Mutating a minibinder against a YCII-related domain-containing protein

The target is a YCII-related domain-containing protein from Microbacteriaceae.

Target sequence: MTDTELWHLLIHTPGPLADPAVPFEQASWYPLHRKLHIRLAEAGYLIASGPLPGRPGAVQTLVRGADTEELSWVATELDRAVVDGFLEVEIVPWAIADSMFDFDDEDDDEDVQPGGGQ

Starting binder: SLMKIVMIYLYIENKLDRLEEALKAEAGGSDDEEEIDELYESASEILSEIFSEMVKKYKRENQ

In silico complex, binder last:
């Protein structure tokens, strides 16, 4: 068993109050959902987010480095789009064995060896 | 963990958003709604600044 990194896929689908005739970027709840993304990104948790082409209303968020229980609370109880019934969410832990991403979320000022070859 | 900072920020911000909504509903479209908007914007900016400072402090202390 090689070392793996735990990621989480947040699978969003339309909730009971979603209006399928409104593109999600124009929906009143979308700015609230974006607040979650912004804070996760600033703290270094966000990998990517976006819609699934061909599945209207399906929006996914990919997260790294989070504890499952804490993330579950954030993604359900603290996402106004979910709380207010516009989105449903499923949180899927994903043990990543292979990735091309290098997540350096520390402020590594002591890595001041520009020629040090990282 | 940094996720706890995210949790605290979002919790507080969601409470402020709901308070703003309730105050606007009570104001009924009067000039008071504009004052409520301005107060909320100011509070939201302060909270965002606090969040950013807490994240930076955490990263410095845990590198």
């Amino acid at each position: 068993m090689t070392d793996t990194e735990l990621w989480h896929l947040l699978i969003h689908t339309p909730g009971p109050l979603a209006d399928p005739a409104v593109p999600f970027e124009q929906a009143s709840w979308y700015p609230l959902h974006r607040k979650l993304h912004i804070r996760l990104a600033e703290a270094g948790y966000l990998i990517a987010s976006g819609p699934l082409p061909g599945r209207p209303g399906a929006v996914q968020t990919l997260v790294r480095g989070a504890d499952t229980e804490e993330l579950s609370w954030v993604a359900t109880e603290l996402d106004r789009a979910v709380v207010d019934g516009f989105l449903e969410v499923e949180i899927v832990p994903w043990a990543i064995a292979d990735s091309m991403f290098d997540f350096d979320d520390e402020d590594d000022d002591e890595d001041v060896q520009p020629g040090g070859g990282q | 963990s940094l996720m706890k900072i995210v949790m605290i920020y979002l919790y507080i911000e969601n409470k402020l958003d709901r308070l703003e909504e309730a105050l606007k509903a009570e104001a009924g479209g009067s000039d008071d709604e504009e004052e409520i908007d301005e107060l909320y914007e100011s509070a939201s900016e302060i909270l965002s600044e606090i969040f950013s400072e807490m994240v930076k402090k955490y990263k410095r202390e845990n590198q």

None of these binders has been made or tested, so every structure and binding outcome is a prediction.

Is the S1K+M3E+L10V variant worth synthesizing for tighter binding? No, it is predicted to bind far worse, and it cannot be placed reliably on the target. Binder Met3, in helix 1, originally nestles against target Leu40, Tyr45, Glu70 and Val74. Glutamate probably suits that greasy, partly acidic site poorly, though the other mutations may share the blame.

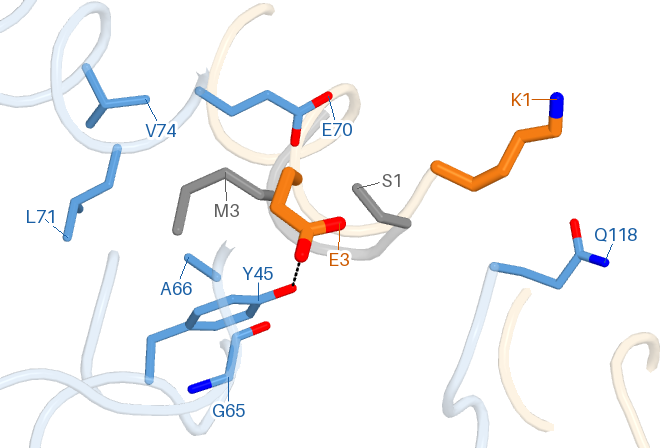
M3E and S1K near target Tyr45, Glu70 and Val74, with old side chains gray, new ones orange and target residues blue. Dashes in these pictures mark polar contacts in a single prediction; the discussion ignores those that don't recur across predictions.

Might Y9F be expected to bind more poorly? No; it should bind better, and it becomes the running best. Binder Tyr9 hydrogen-bonds to target Arg39, whereas phenylalanine makes no lasting contact. Removing the hydroxyl may free that arginine, which now meets binder Leu10 and replaces target Lys35 as the salt-bridge partner of binder Glu13.

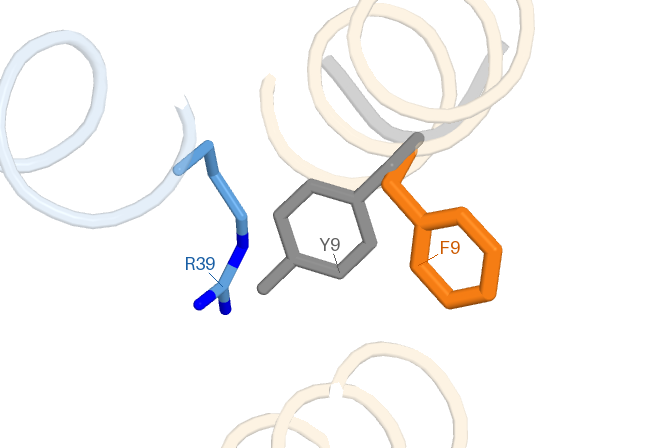
Y9F beside target Arg39.

Is V6E+E21Y+V55H predicted to improve on the running best? No, it is a large step backward, with no dependable binding geometry. Beforehand, binder Val6 rests on target Arg39 and binder Glu21 pairs with target Arg80. Losing a nonpolar contact and a salt bridge could both hurt, but the effects cannot be separated.

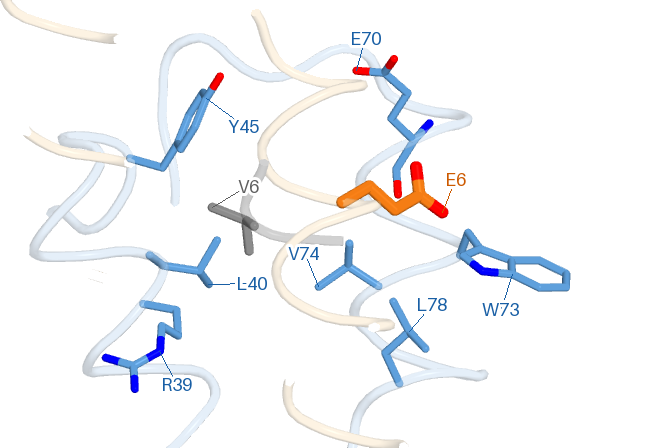
V6E, overlaid on the earlier design's pose, near target Arg39, Leu40 and Tyr45.

Is L2R worth making if the goal is tighter binding? No, weaker binding is predicted. Binder Leu2, at the start of helix 1, lies against target Ala43 and Tyr45. Arginine still touches that tyrosine and adds hydrogen bonds, which apparently do not make up for leucine's nonpolar fit.

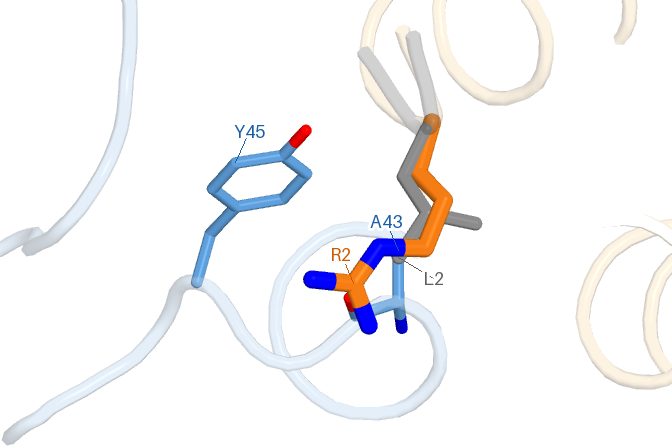
L2R beside target Ala43 and Tyr45.

Should L2E+M7F+E13A be expected to weaken binding? Yes, severely, and the modelled complex is uncertain. Binder Met7 normally fits among target Glu70, Trp73, Val74 and Leu78, where a rigid ring may be awkward. The variant also puts a charge at binder position 2 and removes the salt bridge to target Arg39, so no single cause stands out.

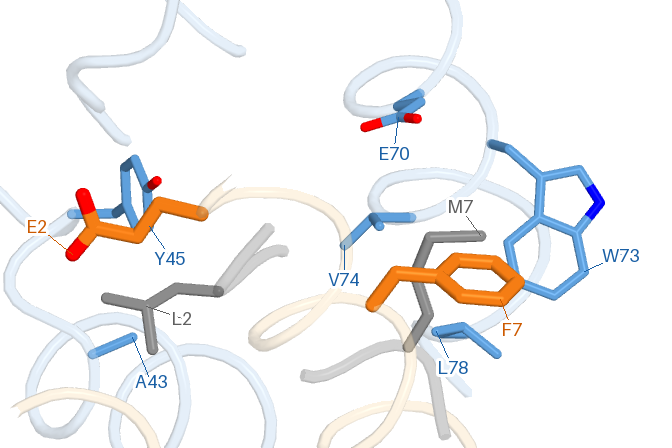
M7F and L2E with target Ala43, Tyr45, Trp73 and Leu78.

Would V6A be a predicted improvement on the running best? No, a step backward. Binder Val6 leans on target Arg39 from helix 1, while alanine keeps no stable contact, presumably because it is too short.

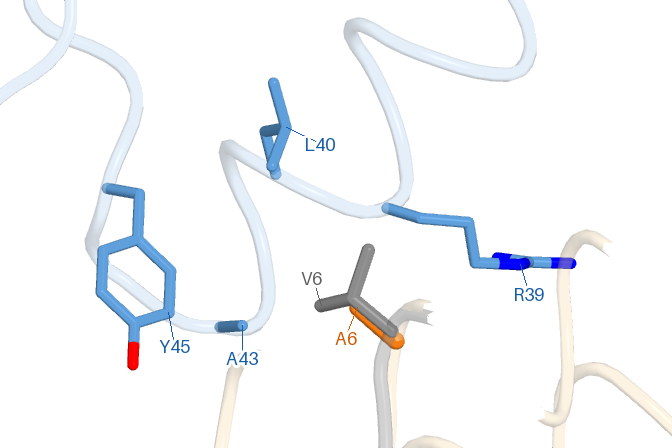
V6A near target Arg39, Leu40 and Tyr45.

Does L2Q merit synthesis as a tighter binder? No, it is expected to bind worse. Glutamine keeps the contact with target Tyr45 but loses target Ala43. With two polar replacements faring poorly, binder position 2 seems to prefer a hydrophobic side chain.

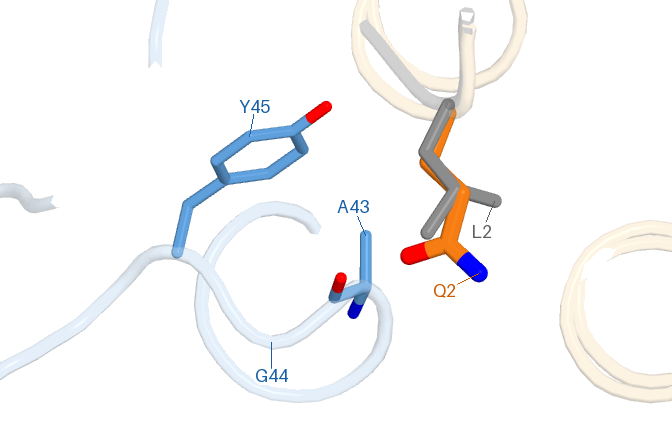
L2Q beside target Ala43, Gly44 and Tyr45.

Might V6A+R18M+F51L bind more poorly? Yes, far poorer binding is expected, and no convincing arrangement emerges. V6A is already unfavorable alone. Removing binder Arg18's salt bridge to target Asp84 may add to the damage, as may shrinking binder Phe51, which covers target Arg39 and Glu42 from helix 2.

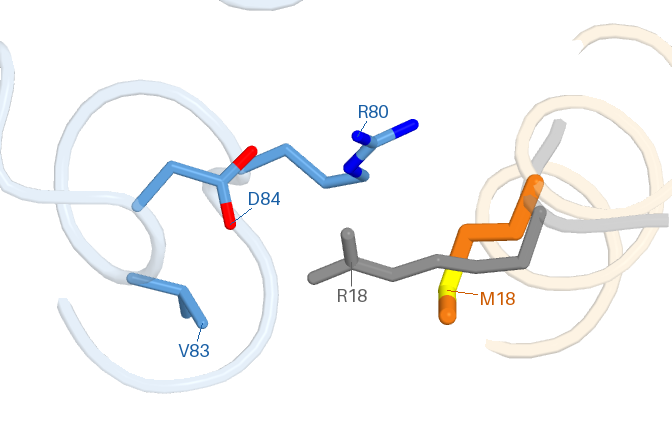
R18M near target Arg80, Val83 and Asp84.

Is M3N+K4Y+S48D predicted to surpass the running best? No, it falls far behind, with its position on the target unresolved. It gives up binder Met3's hydrophobic side chain and binder Lys4's salt bridge to target Glu70, and alters binder Ser48, which hydrogen-bonds to target Arg39. The methionine is a plausible culprit, but is not changed alone.

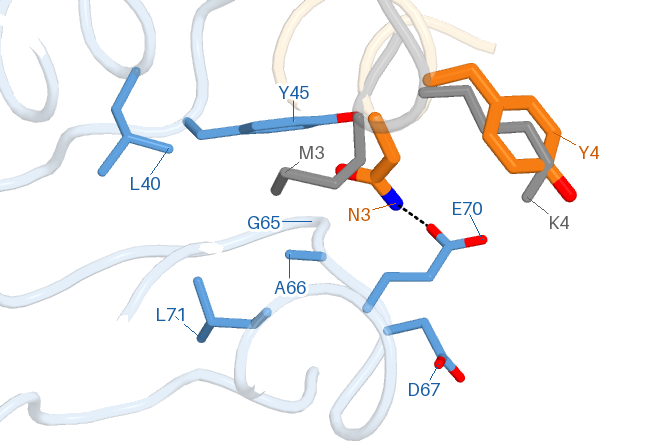
M3N and K4Y near target Leu40, Tyr45 and Glu70.

Is E13D+E26L+K59Y worth synthesizing for tighter binding? Likely so: predicted binding improves, and all three mutations join the running best. Binder Lys59, in helix 2, only grazes the target, whereas tyrosine rests on target Ala43 and hydrogen-bonds to its backbone. Binder Asp13 keeps the salt bridge to target Arg39, which binder Phe9 now touches. Binder position 26 stays out of contact, so the other two are likelier contributors.

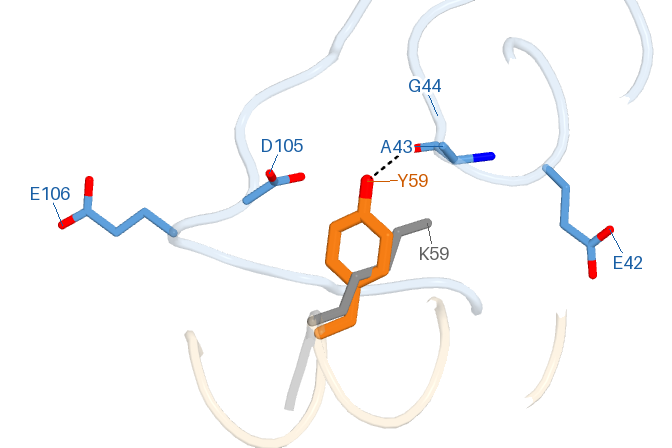
K59Y near target Glu42, Ala43 and Asp105.

Could L10A+V55T+Q63R be expected to bind more poorly? No; binding should be similar, and the running best stands. Binder Leu10 touches target Lys35, Leu36, Arg39 and Leu78, while alanine retains only the last. Binder Thr55 and Arg63 merely brush the target. New contacts, including a salt bridge from binder Asp17 to target Arg80, may offset the losses.

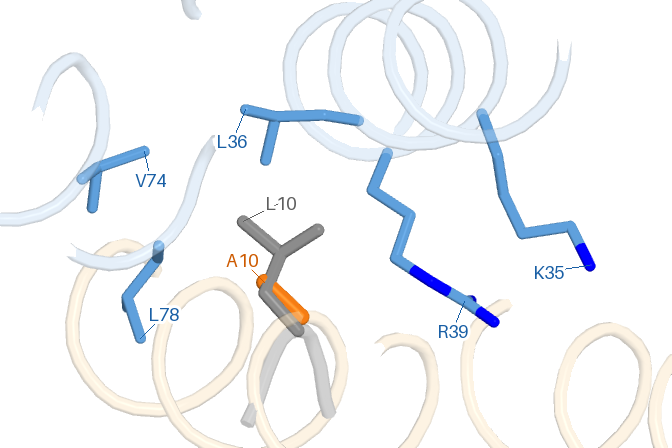
L10A among target Lys35, Leu36, Arg39 and Leu78.

Is S1R+R18E+S52R a predicted advance on the running best? No, it is much worse, and yields no trustworthy complex. Binder Ser1 and Ser52 originally hydrogen-bond to target Glu70 and Glu42, respectively, and binder Arg18 sits near target Arg80. Each new charge looks complementary, so these contacts do not explain the result.

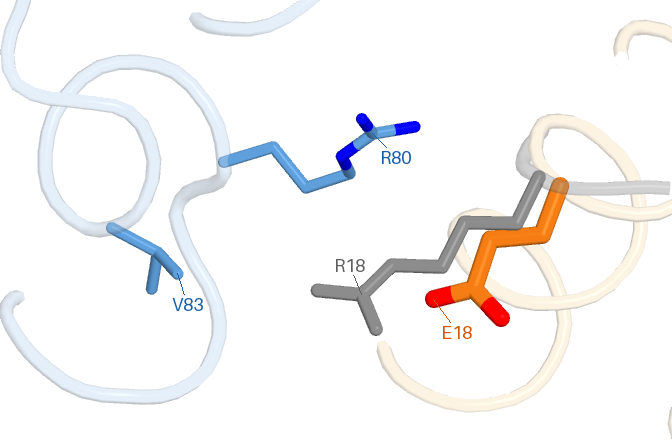
R18E beside target Arg80 and Val83.

Would K4E+E20R+S48D be worth making for tighter binding? Likely yes; it is predicted to bind better and becomes the running best. In helix 2, binder Asp48 turns serine's hydrogen bond into salt bridges with target Lys35 and Arg39. That plausibly outweighs binder Glu4 facing a like charge at target Glu70, formerly a salt-bridge partner. Binder Arg20 makes no lasting contact. S48D also appears in an earlier losing combination, so a group's result need not apply to each member.

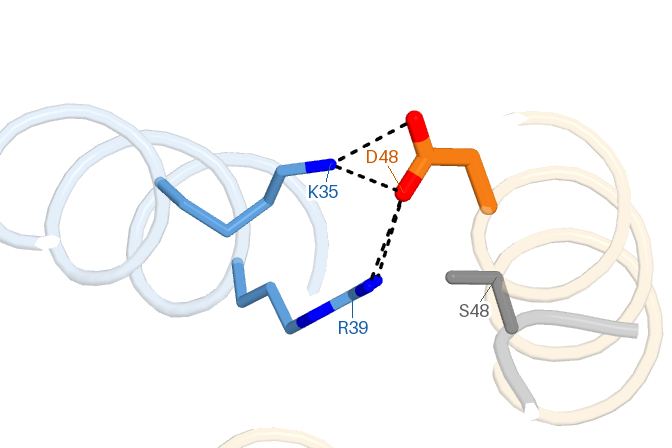
S48D with target Lys35 and Arg39.

Might A22K+I46E+F51Y weaken binding? No; predicted binding is about the same, and the mutations are not kept. Binder Tyr51 preserves phenylalanine's packing against target Arg39 and Glu42 and adds a hydrogen bond to that arginine's backbone. Binder positions 22 and 46 remain off the interface.

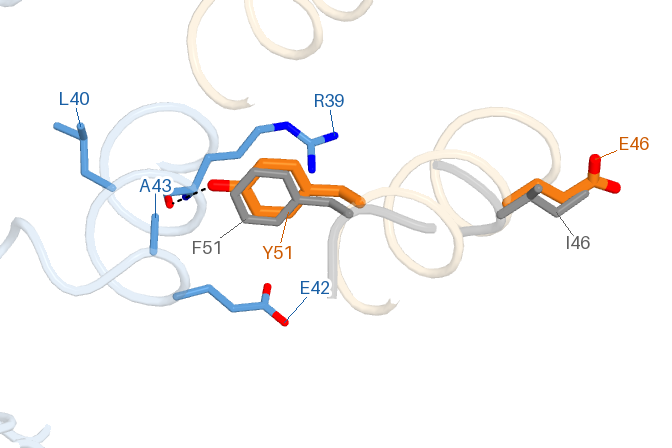
F51Y and I46E, shown with target Arg39 and Glu42.

Is M7K+D48S+Y59H predicted to improve on the running best? No, it is a large step backward. Binder Lys7 gains a salt bridge to target Glu70 but loses target Trp73 and brings charge into a largely nonpolar patch. Binder Ser48 cannot form aspartate's salt bridges, and binder His59 lets go of target Ala43. Any of these could contribute.

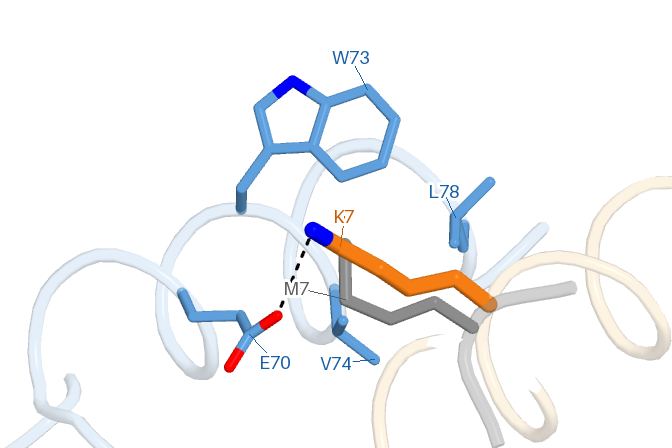
M7K among target Glu70, Trp73, Val74 and Leu78.

Is F51Y alone worth synthesizing? No, it is predicted to bind worse. The hydrogen bond to the backbone of target Arg39 forms again and the packing persists, so the contacts offer no clear reason. Stripping water from the hydroxyl may carry a cost, which the accompanying mutations perhaps offset in the earlier round.

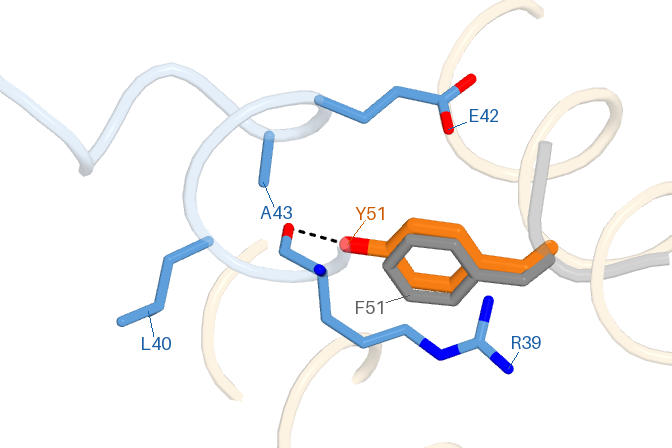
F51Y near target Arg39, Glu42 and Ala43.

Might D13E be expected to bind more poorly? Yes, far poorer binding is expected. Both acids touch target Lys35 and pair with target Arg39, but with glutamate, binder Phe9 leaves that arginine and binder Ser52 loses its hydrogen bond to target Glu42. The extra methylene may unsettle its neighbors, suggesting that E13D contributes to the earlier gain.

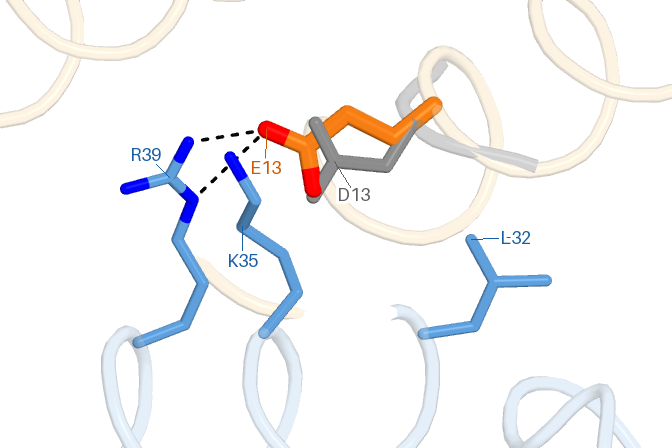
D13E near target Leu32, Lys35 and Arg39.

The best design overall carries K4E+Y9F+E13D+E20R+E26L+S48D+K59Y. It is predicted to bind far better than the start, with a confidently modelled interface.

Final binder: SLMEIVMIFLYIDNKLDRLREALKALAGGSDDEEEIDELYESASEILDEIFSEMVKKYYRENQ

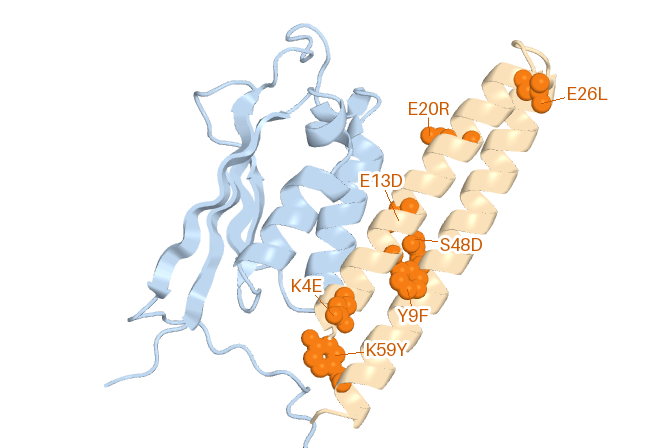
The final complex, with the target pale blue, the binder pale orange and mutated side chains as orange spheres.

The predictions favor a binder that meets target Lys35 and Arg39 with short acids, most clearly Asp13 and probably Asp48. They also favor hydrophobic side chains along binder helix 1: Leu2 against target Ala43 and Tyr45, valine over alanine at position 6 and, judging only from combined mutations, Met3 and Met7 against target Leu40, Tyr45, Trp73 and Leu78. Phenylalanine is preferred to tyrosine at binder positions 9 and 51, while binder Tyr59 appears useful beside target Ala43.

They argue against polar residues at binder position 2, and probably at 3 and 7, and against lengthening the acid at 13. An added hydrogen bond or a seemingly complementary charge does not by itself ensure better predicted binding.